Minibinder mutants against a DUF1934 domain-containing protein

The target was a DUF1934 domain-containing protein from Selenomonadaceae.

Target sequence: MNRVIVKVTGEQKDAAGDVSRIEMTAMGEHYFRNGKHYIIYEDTSLAEGAPASTMLKVAADSLTLTRRGAVEQKQCFSPESESRSRYRTPFGDLDLCVATQRLDIAYGSVSGRIDVSYDMHINGEWQSANELHIEVEVDASERQKLN

Starting binder sequence: MEEEEIRRRLSKALPGVDSENMEFLVRFVYGELRKASPYISSPEEREEALGTFLAFAYVRYLMLLLAQ

A model of the two together, with the target as the first chain:
């Protein structure tokens, strides 16, 4: 287990040409098991008072994101793939399709970078082109704390 | 006002949204509702359309923040 700093940038461009961006930084933990990297961190931005725990599972050619807690979500990205799911919202259910356009994973022993480009369709309608950029770096201030 | 109603409902569902992203989502929902209005013939149809566009805004935001 290694302490890491996780930096995430999300970008979304819709049909009207409007671009939205979000950046965040969190402290997390890194594990390497069975040839895969697991990064776990907590995020309180989705719901006050009830954090959501996020786990990233990084394989050689796929990224799986799992959220538990205030939000329950699982999203898989892999080359030339589509992920279809029924998604519950407070306003009703909808059919979400995420089509991975590009997945670039550059990962060392602990630190790494993941870049994802994907299209999002809801109920069969294209909604946006999205970019997800993730950087995981060893937390130098915590390297001396073994265990 | 329709925008204030939209903002209220989105704020309840997404309490952590910053003001800039909230206004973007409100404009999105309001814009979609305006485009649909010529085809809406009852208050029930309006509420169904509004609910749909609110759901779209909700998922768009969560997907933007996948790793938050």
């Amino acid at each position: 287990m290694n302490r890491v700093i996780v930096k995430v940038t999300g970008e979304q461009k819709d049909a009207a040409g409007d671009v939205s961006r979000i950046e965040m930084t969190a402290m997390g933990e890194h594990y390497f098991r069975n040839g895969k990297h697991y990064i776990i961190y907590e995020d309180t931005s989705l719901a006050e008072g009830a954090p959501a725990s996020t786990m990233l599972k990084v394989a050689a050619d796929s990224l799986t994101l799992t959220r538990r807690g205030a939000v329950e979500q699982k999203q898989c990205f892999s080359p030339e793939s589509e992920s279809r799911s029924r998604y519950r919202t407070p306003f009703g259910d909808l059919d979400l399709c995420v089509a991975t356009q590009r997945l670039d994973i550059a990962y060392g022993s602990v630190s790494g970078r993941i870049d994802v480009s994907y299209d999002m369709h809801i109920n069969g309608e294209w909604q946006s082109a999205n970019e997800l950029h993730i950087e995981v770096e060893v937390d130098a201030s915590e390297r001396q704390k073994l265990n | 006002m329709e925008e204030e109603e939209i903002r209220r409902r989105l704020s309840k569902a997404l309490p952590g949204v910053d003001s800039e992203n909230m206004e973007f989502l409100v404009r999105f929902v309001y814009g979609e509702l305006r485009k649909a209005s010529p085809y809406i013939s009852s208050p029930e149809e309006r509420e169904e359309a509004l609910g749909t566009f609110l759901a779209f805004a909700y998922v768009r935001y969560l997907m933007l923040l996948l790793a938050q």

All structures and binding changes described here were computed, and none was measured.

The F24L and A67Y mutant was predicted to bind about as tightly as the starting design, which remained the incumbent, or best design so far. Binder Tyr67 kept alanine's contact with target Val8, reached Gly10 and Leu132, and hydrogen-bonded to Tyr118. Binder Leu24 added target Ser20, but binder Arg60 lost a hydrogen bond to target Gln12, perhaps offsetting these gains.

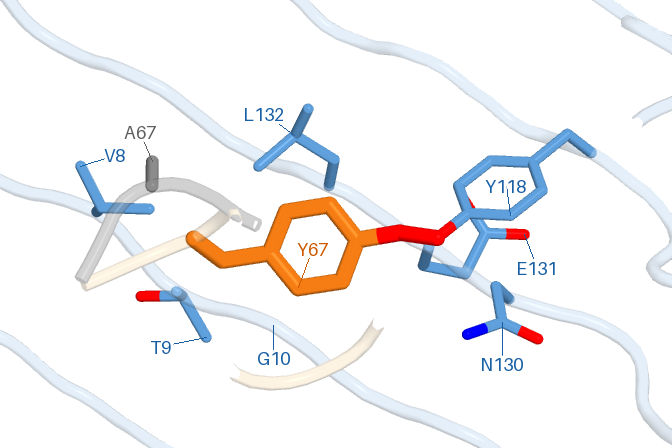
A67Y (old side chain gray, new orange) with target Val8, Gly10, Tyr118 and Leu132 (blue). Here and below, any dashes link polar atoms that lie close in one sampled model; the text follows the consensus of the predictions, so the two can differ.

With L54K and A55T in place, the incumbent was predicted to be by far the better binder. In the binder's third helix, Leu54 had rested against target Phe91, and Ala55 against Thr89 and Leu94. The mutant could not be placed reliably, but polar side chains may have suited this largely nonpolar patch poorly.

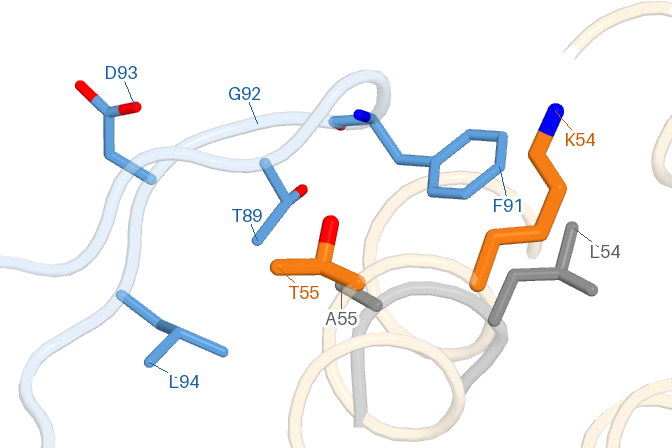
L54K and A55T with target Thr89, Phe91 and Leu94.

According to the prediction, L54E and Y58L made the binder worse at holding the target. Binder Tyr58 had covered target Thr89, Pro90 and Phe91. Again no dependable structure emerged, and either the added charge or the missing ring could have been responsible.

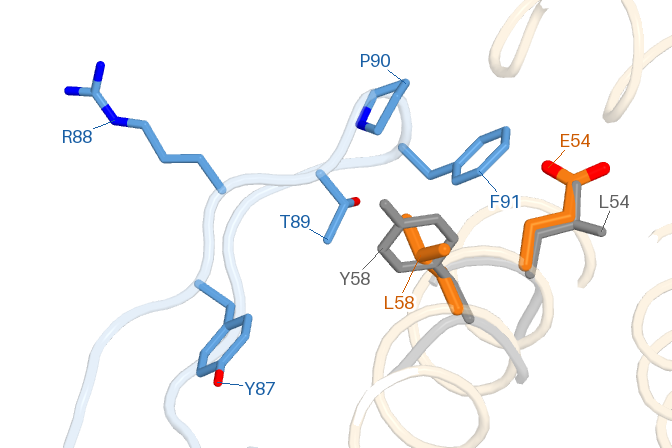
L54E and Y58L with target Thr89, Pro90 and Phe91.

The computed outcome of L65S and A67S was a gain in binding, and this mutant became the incumbent. Binder Ser65 gave up leucine's contact with target Ile22 but kept the backbone hydrogen bond to target Arg67, while binder Ser67 still touched target Val8. These contacts did not explain the gain.

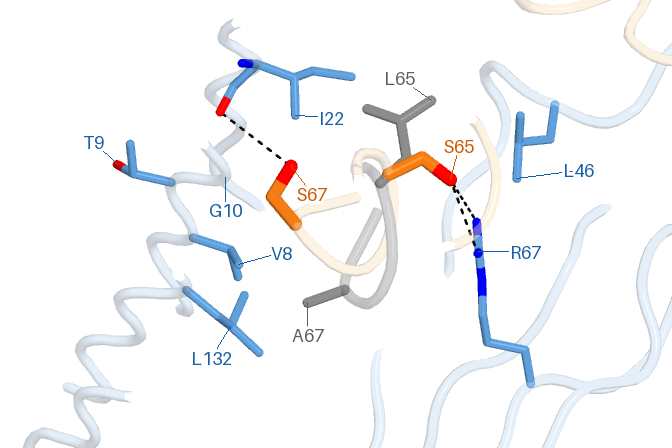
L65S and A67S with target Val8, Ile22 and Arg67.

When the binder carried G16E and Q68N, its predicted affinity held steady, and neither edit was kept. Where glycine had made no lasting contact, binder Glu16 met target residues Ser45 to Glu48 and hydrogen-bonded to the Glu48 backbone, though the two negative charges may have repelled. Binder Asn68 kept a hydrogen bond to target Ser45 but left Ile22.

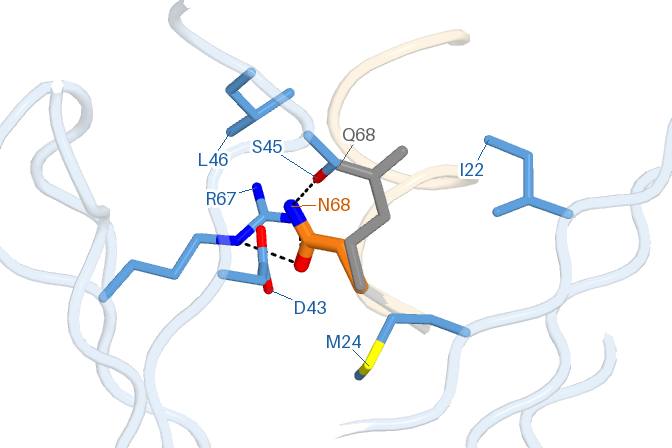
Q68N with target Ile22, Met24 and Ser45.

The F56L and S65W mutant was predicted to bind less tightly than the incumbent. Binder Phe56 had spanned target Leu94, Ile122 and Gln127, whereas leucine reached only Ile122. Binder Trp65 gained target Ile22 as binder Tyr61 lost it, so the larger ring may simply have displaced a neighbor.

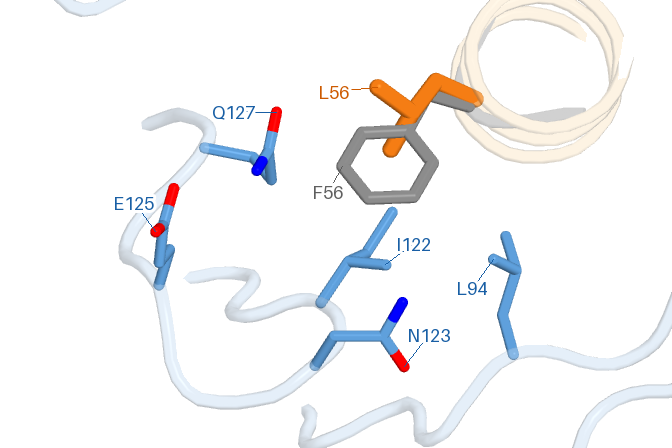
F56L with target Leu94, Ile122 and Gln127.

With F56S and S65W, the incumbent was expected to remain the better binder. The binder's small, polar Ser56 only grazed target Leu94 and Ile122. Binder Trp65 spread over target Ile22, Ser45 and Leu46, but it was never tried alone, so its share of the loss was unclear.

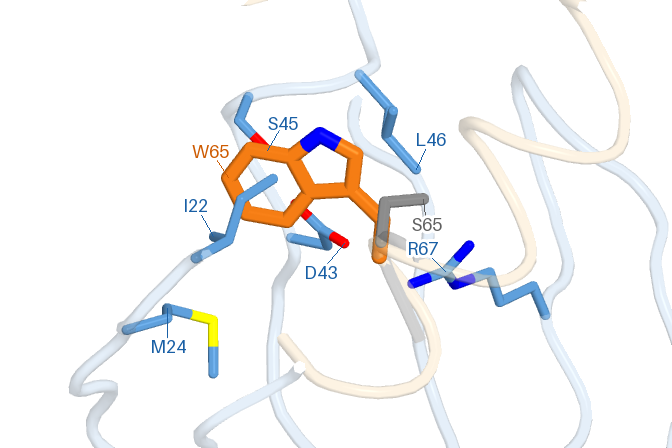
S65W with target Ile22, Ser45 and Leu46.

In the model, F24N and S67A made the binder far better at holding the target, and both were carried forward. In the second helix, binder Asn24 replaced phenylalanine's contacts with target Asp18 and Ser20 by a hydrogen bond to Ser20, plausibly a better match for that polar surface. The binder's restored Ala67 stayed against target Val8 and made a backbone hydrogen bond to Tyr41. Binder Asn21 and Arg60 also gained hydrogen bonds, to the target's Arg21 backbone and Gln127 respectively.

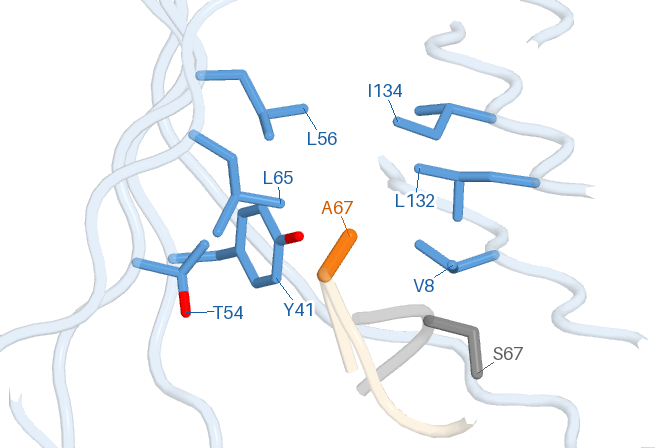
S67A with target Val8, Tyr41 and Leu132.

The predicted outcome of A13G and F56L was a large loss of binding. Without alanine's methyl group, binder Gly13 scarcely reached target Pro90 and Phe91, and glycine may also have loosened the first helix. Binder Leu56 again lost target Leu94 and Gln127, and three polar links from the second helix disappeared.

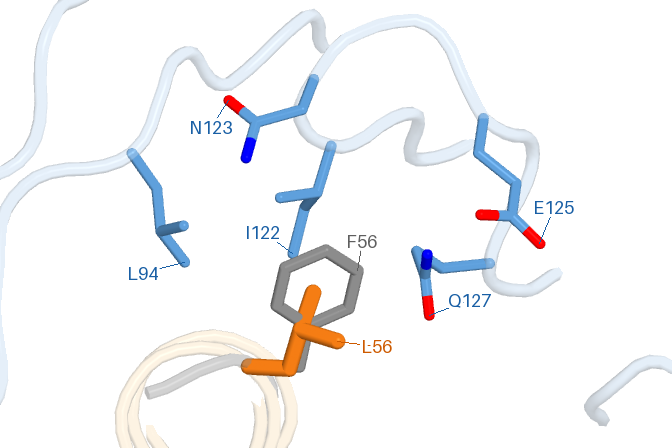
F56L with target Leu94, Ile122 and Gln127.

When the binder carried Y61M and L62I, its computed affinity fell. Binder Tyr61 had lain against target Ile22 and Leu46, while methionine only brushed Ile22. Binder Ile62 kept target Val71 and the backbone bond to Arg67 but lost Leu46 and Tyr87, suggesting that thinner nonpolar packing was the cost.

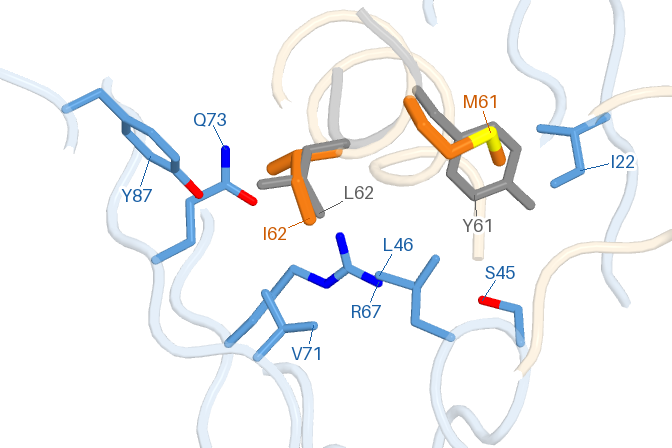
Y61M and L62I with target Ile22, Leu46, Val71 and Tyr87.

The L54Y and L64F mutant was predicted to bind much less tightly than the incumbent. Binder Tyr54 still met target Phe91, and binder Phe64 kept all of leucine's partners except target Glu11. Extra bulk against the target strands at Gly10 and Ile22 may have shifted the helix, since binder Arg60, Tyr61 and Leu66 each lost a contact.

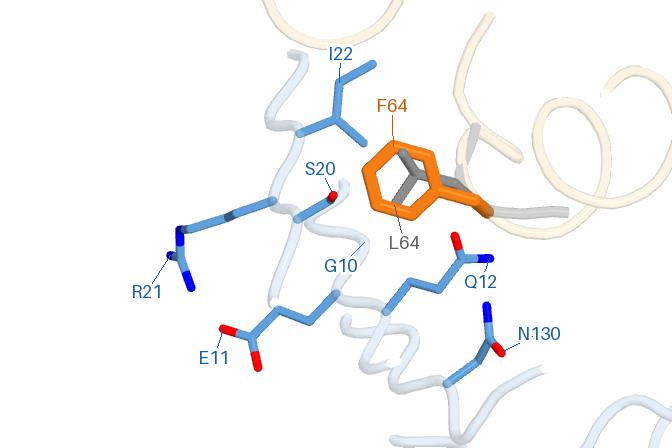
L64F with target Gly10, Glu11, Gln12 and Ile22.

With F56I and Q68Y, the incumbent was roughly matched in predicted binding and stayed in place. Binder Ile56 lost target Gln127 but, unlike leucine, held both Leu94 and Ile122. At the binder's C-terminus, Tyr68 gave up target Val8 and a hydrogen bond to the Met24 backbone while gaining Ser45.

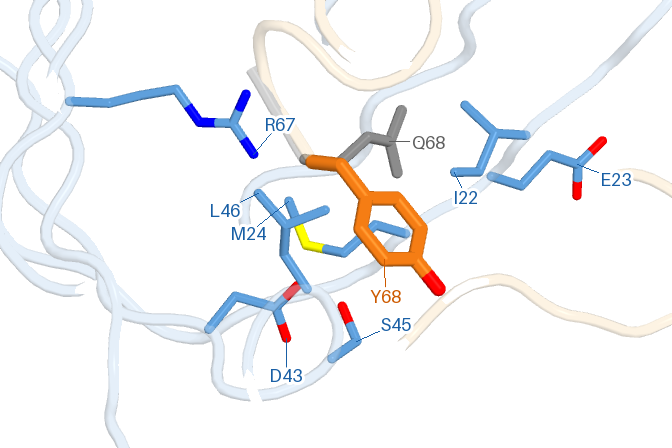
Q68Y with target Ile22, Met24 and Ser45.

According to the prediction, Y58Q and L66R made the binder far worse at holding the target. Binder Gln58 lost target Thr89 and Pro90 and hardly reached Phe91. Binder Leu66 had nestled against target Leu65, Gln75 and Phe77, whereas arginine only skimmed target Leu65 and Arg67, perhaps because its charge was unwelcome in that mostly nonpolar site.

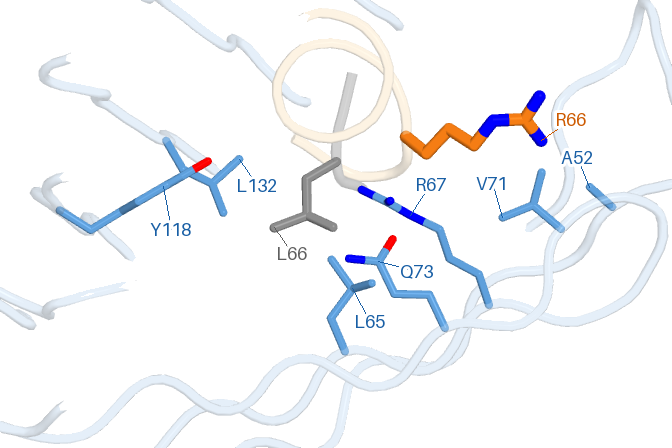
L66R with target Leu65, Arg67 and Gln73.

The modelled outcome of Y58M and Q68S was a large loss of binding. Binder Met58 touched the same three target residues as tyrosine, though a flexible chain may have covered them less well than a flat ring. Binder Ser68 left target Val8, Ile22 and Met24 for a hydrogen bond to Arg67, so either edit could have mattered.

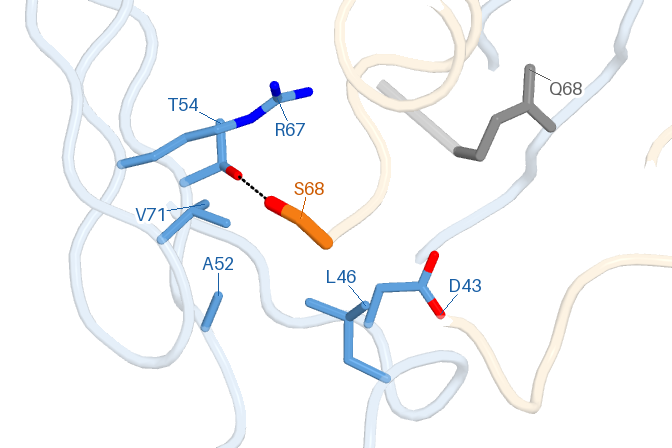
Q68S, with the old binder laid onto the new pose, and target Asp43, Thr54 and Arg67.

When the binder carried G31R and G51K, its predicted affinity rose, and this mutant became the incumbent. Binder Gly31 had made no lasting contact, but arginine reached from the second helix to form salt bridges with target Asp14 and Asp18. Binder Lys51, like glycine, only grazed target Phe91. Charge pairing was the likelier cause, although neither edit was tested alone.

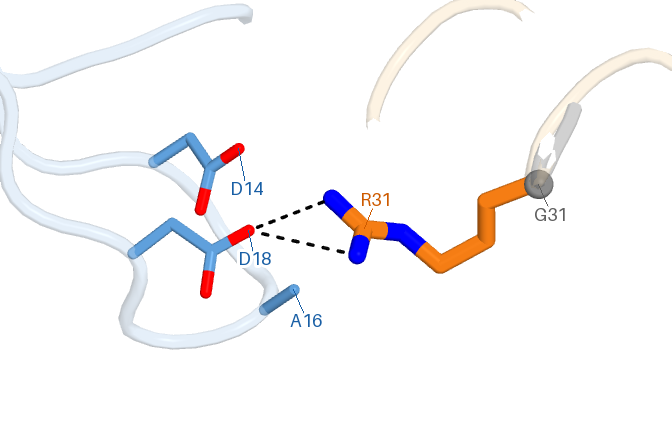
G31R with target Asp14, Ala16 and Asp18.

The F56I and S65A mutant was predicted to bind about as tightly as the incumbent and was not kept. Binder Ile56 again held target Leu94 and Ile122. Binder Ala65 lost both of serine's hydrogen bonds to target Arg67, so these were perhaps dispensable or offset by new packing from binder Ala55 and Arg60.

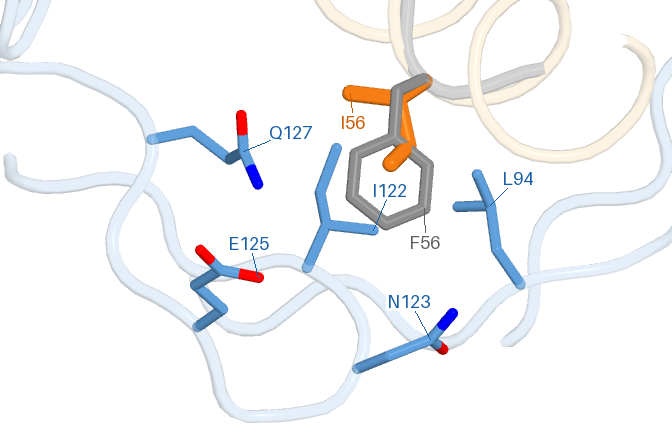
F56I with target Leu94, Ile122 and Gln127.

With L54M and L62Q, the incumbent was about matched in computed binding and was retained. Binder Met54 preserved the nonpolar contact with target Phe91. Binder Gln62 lost target Val71 and the backbone bond to Arg67 but kept Tyr87, which isoleucine had not, possibly explaining the tolerance.

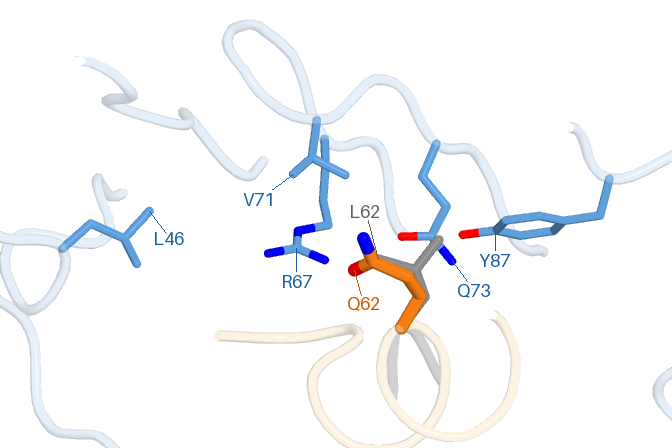
L62Q with target Arg67, Val71 and Tyr87.

The best design overall carried F24N, G31R, G51K and L65S, with position 67 back at alanine. It was predicted to bind far better than the start, with a confidently modelled interface.

Final binder sequence: MEEEEIRRRLSKALPGVDSENMENLVRFVYRELRKASPYISSPEEREEALKTFLAFAYVRYLMLSLAQ

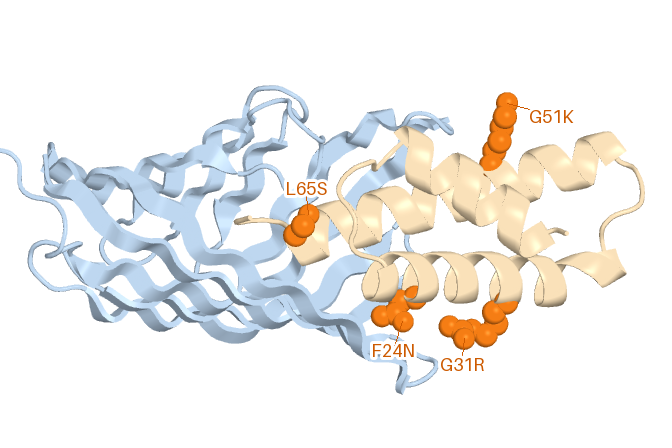
The final complex, with the target pale blue, the binder pale orange and side chains that differ from the start as orange spheres.

The predictions favored a largely nonpolar third helix and tail, although paired edits left each position's role an inference. Binder Ala13, Tyr58 and leucine or methionine at 54 covered the target's Pro90 and Phe91 loop, while phenylalanine or isoleucine at 56 bridged target Leu94 and Ile122. Binder Val59 and Met63, never varied, completed the packing with Tyr61, Leu62, Leu64 and Leu66. Small side chains suited 65 and 67. On the second helix, the predictions favored polar partners: Asn24 for target Ser20, and Arg31 for target Asp14 and Asp18. They disfavored mutants with charge at binder positions 54 or 66, no ring at 58 or 61, leucine or serine at 56, aromatic bulk at 64 or 65, or glycine at 13.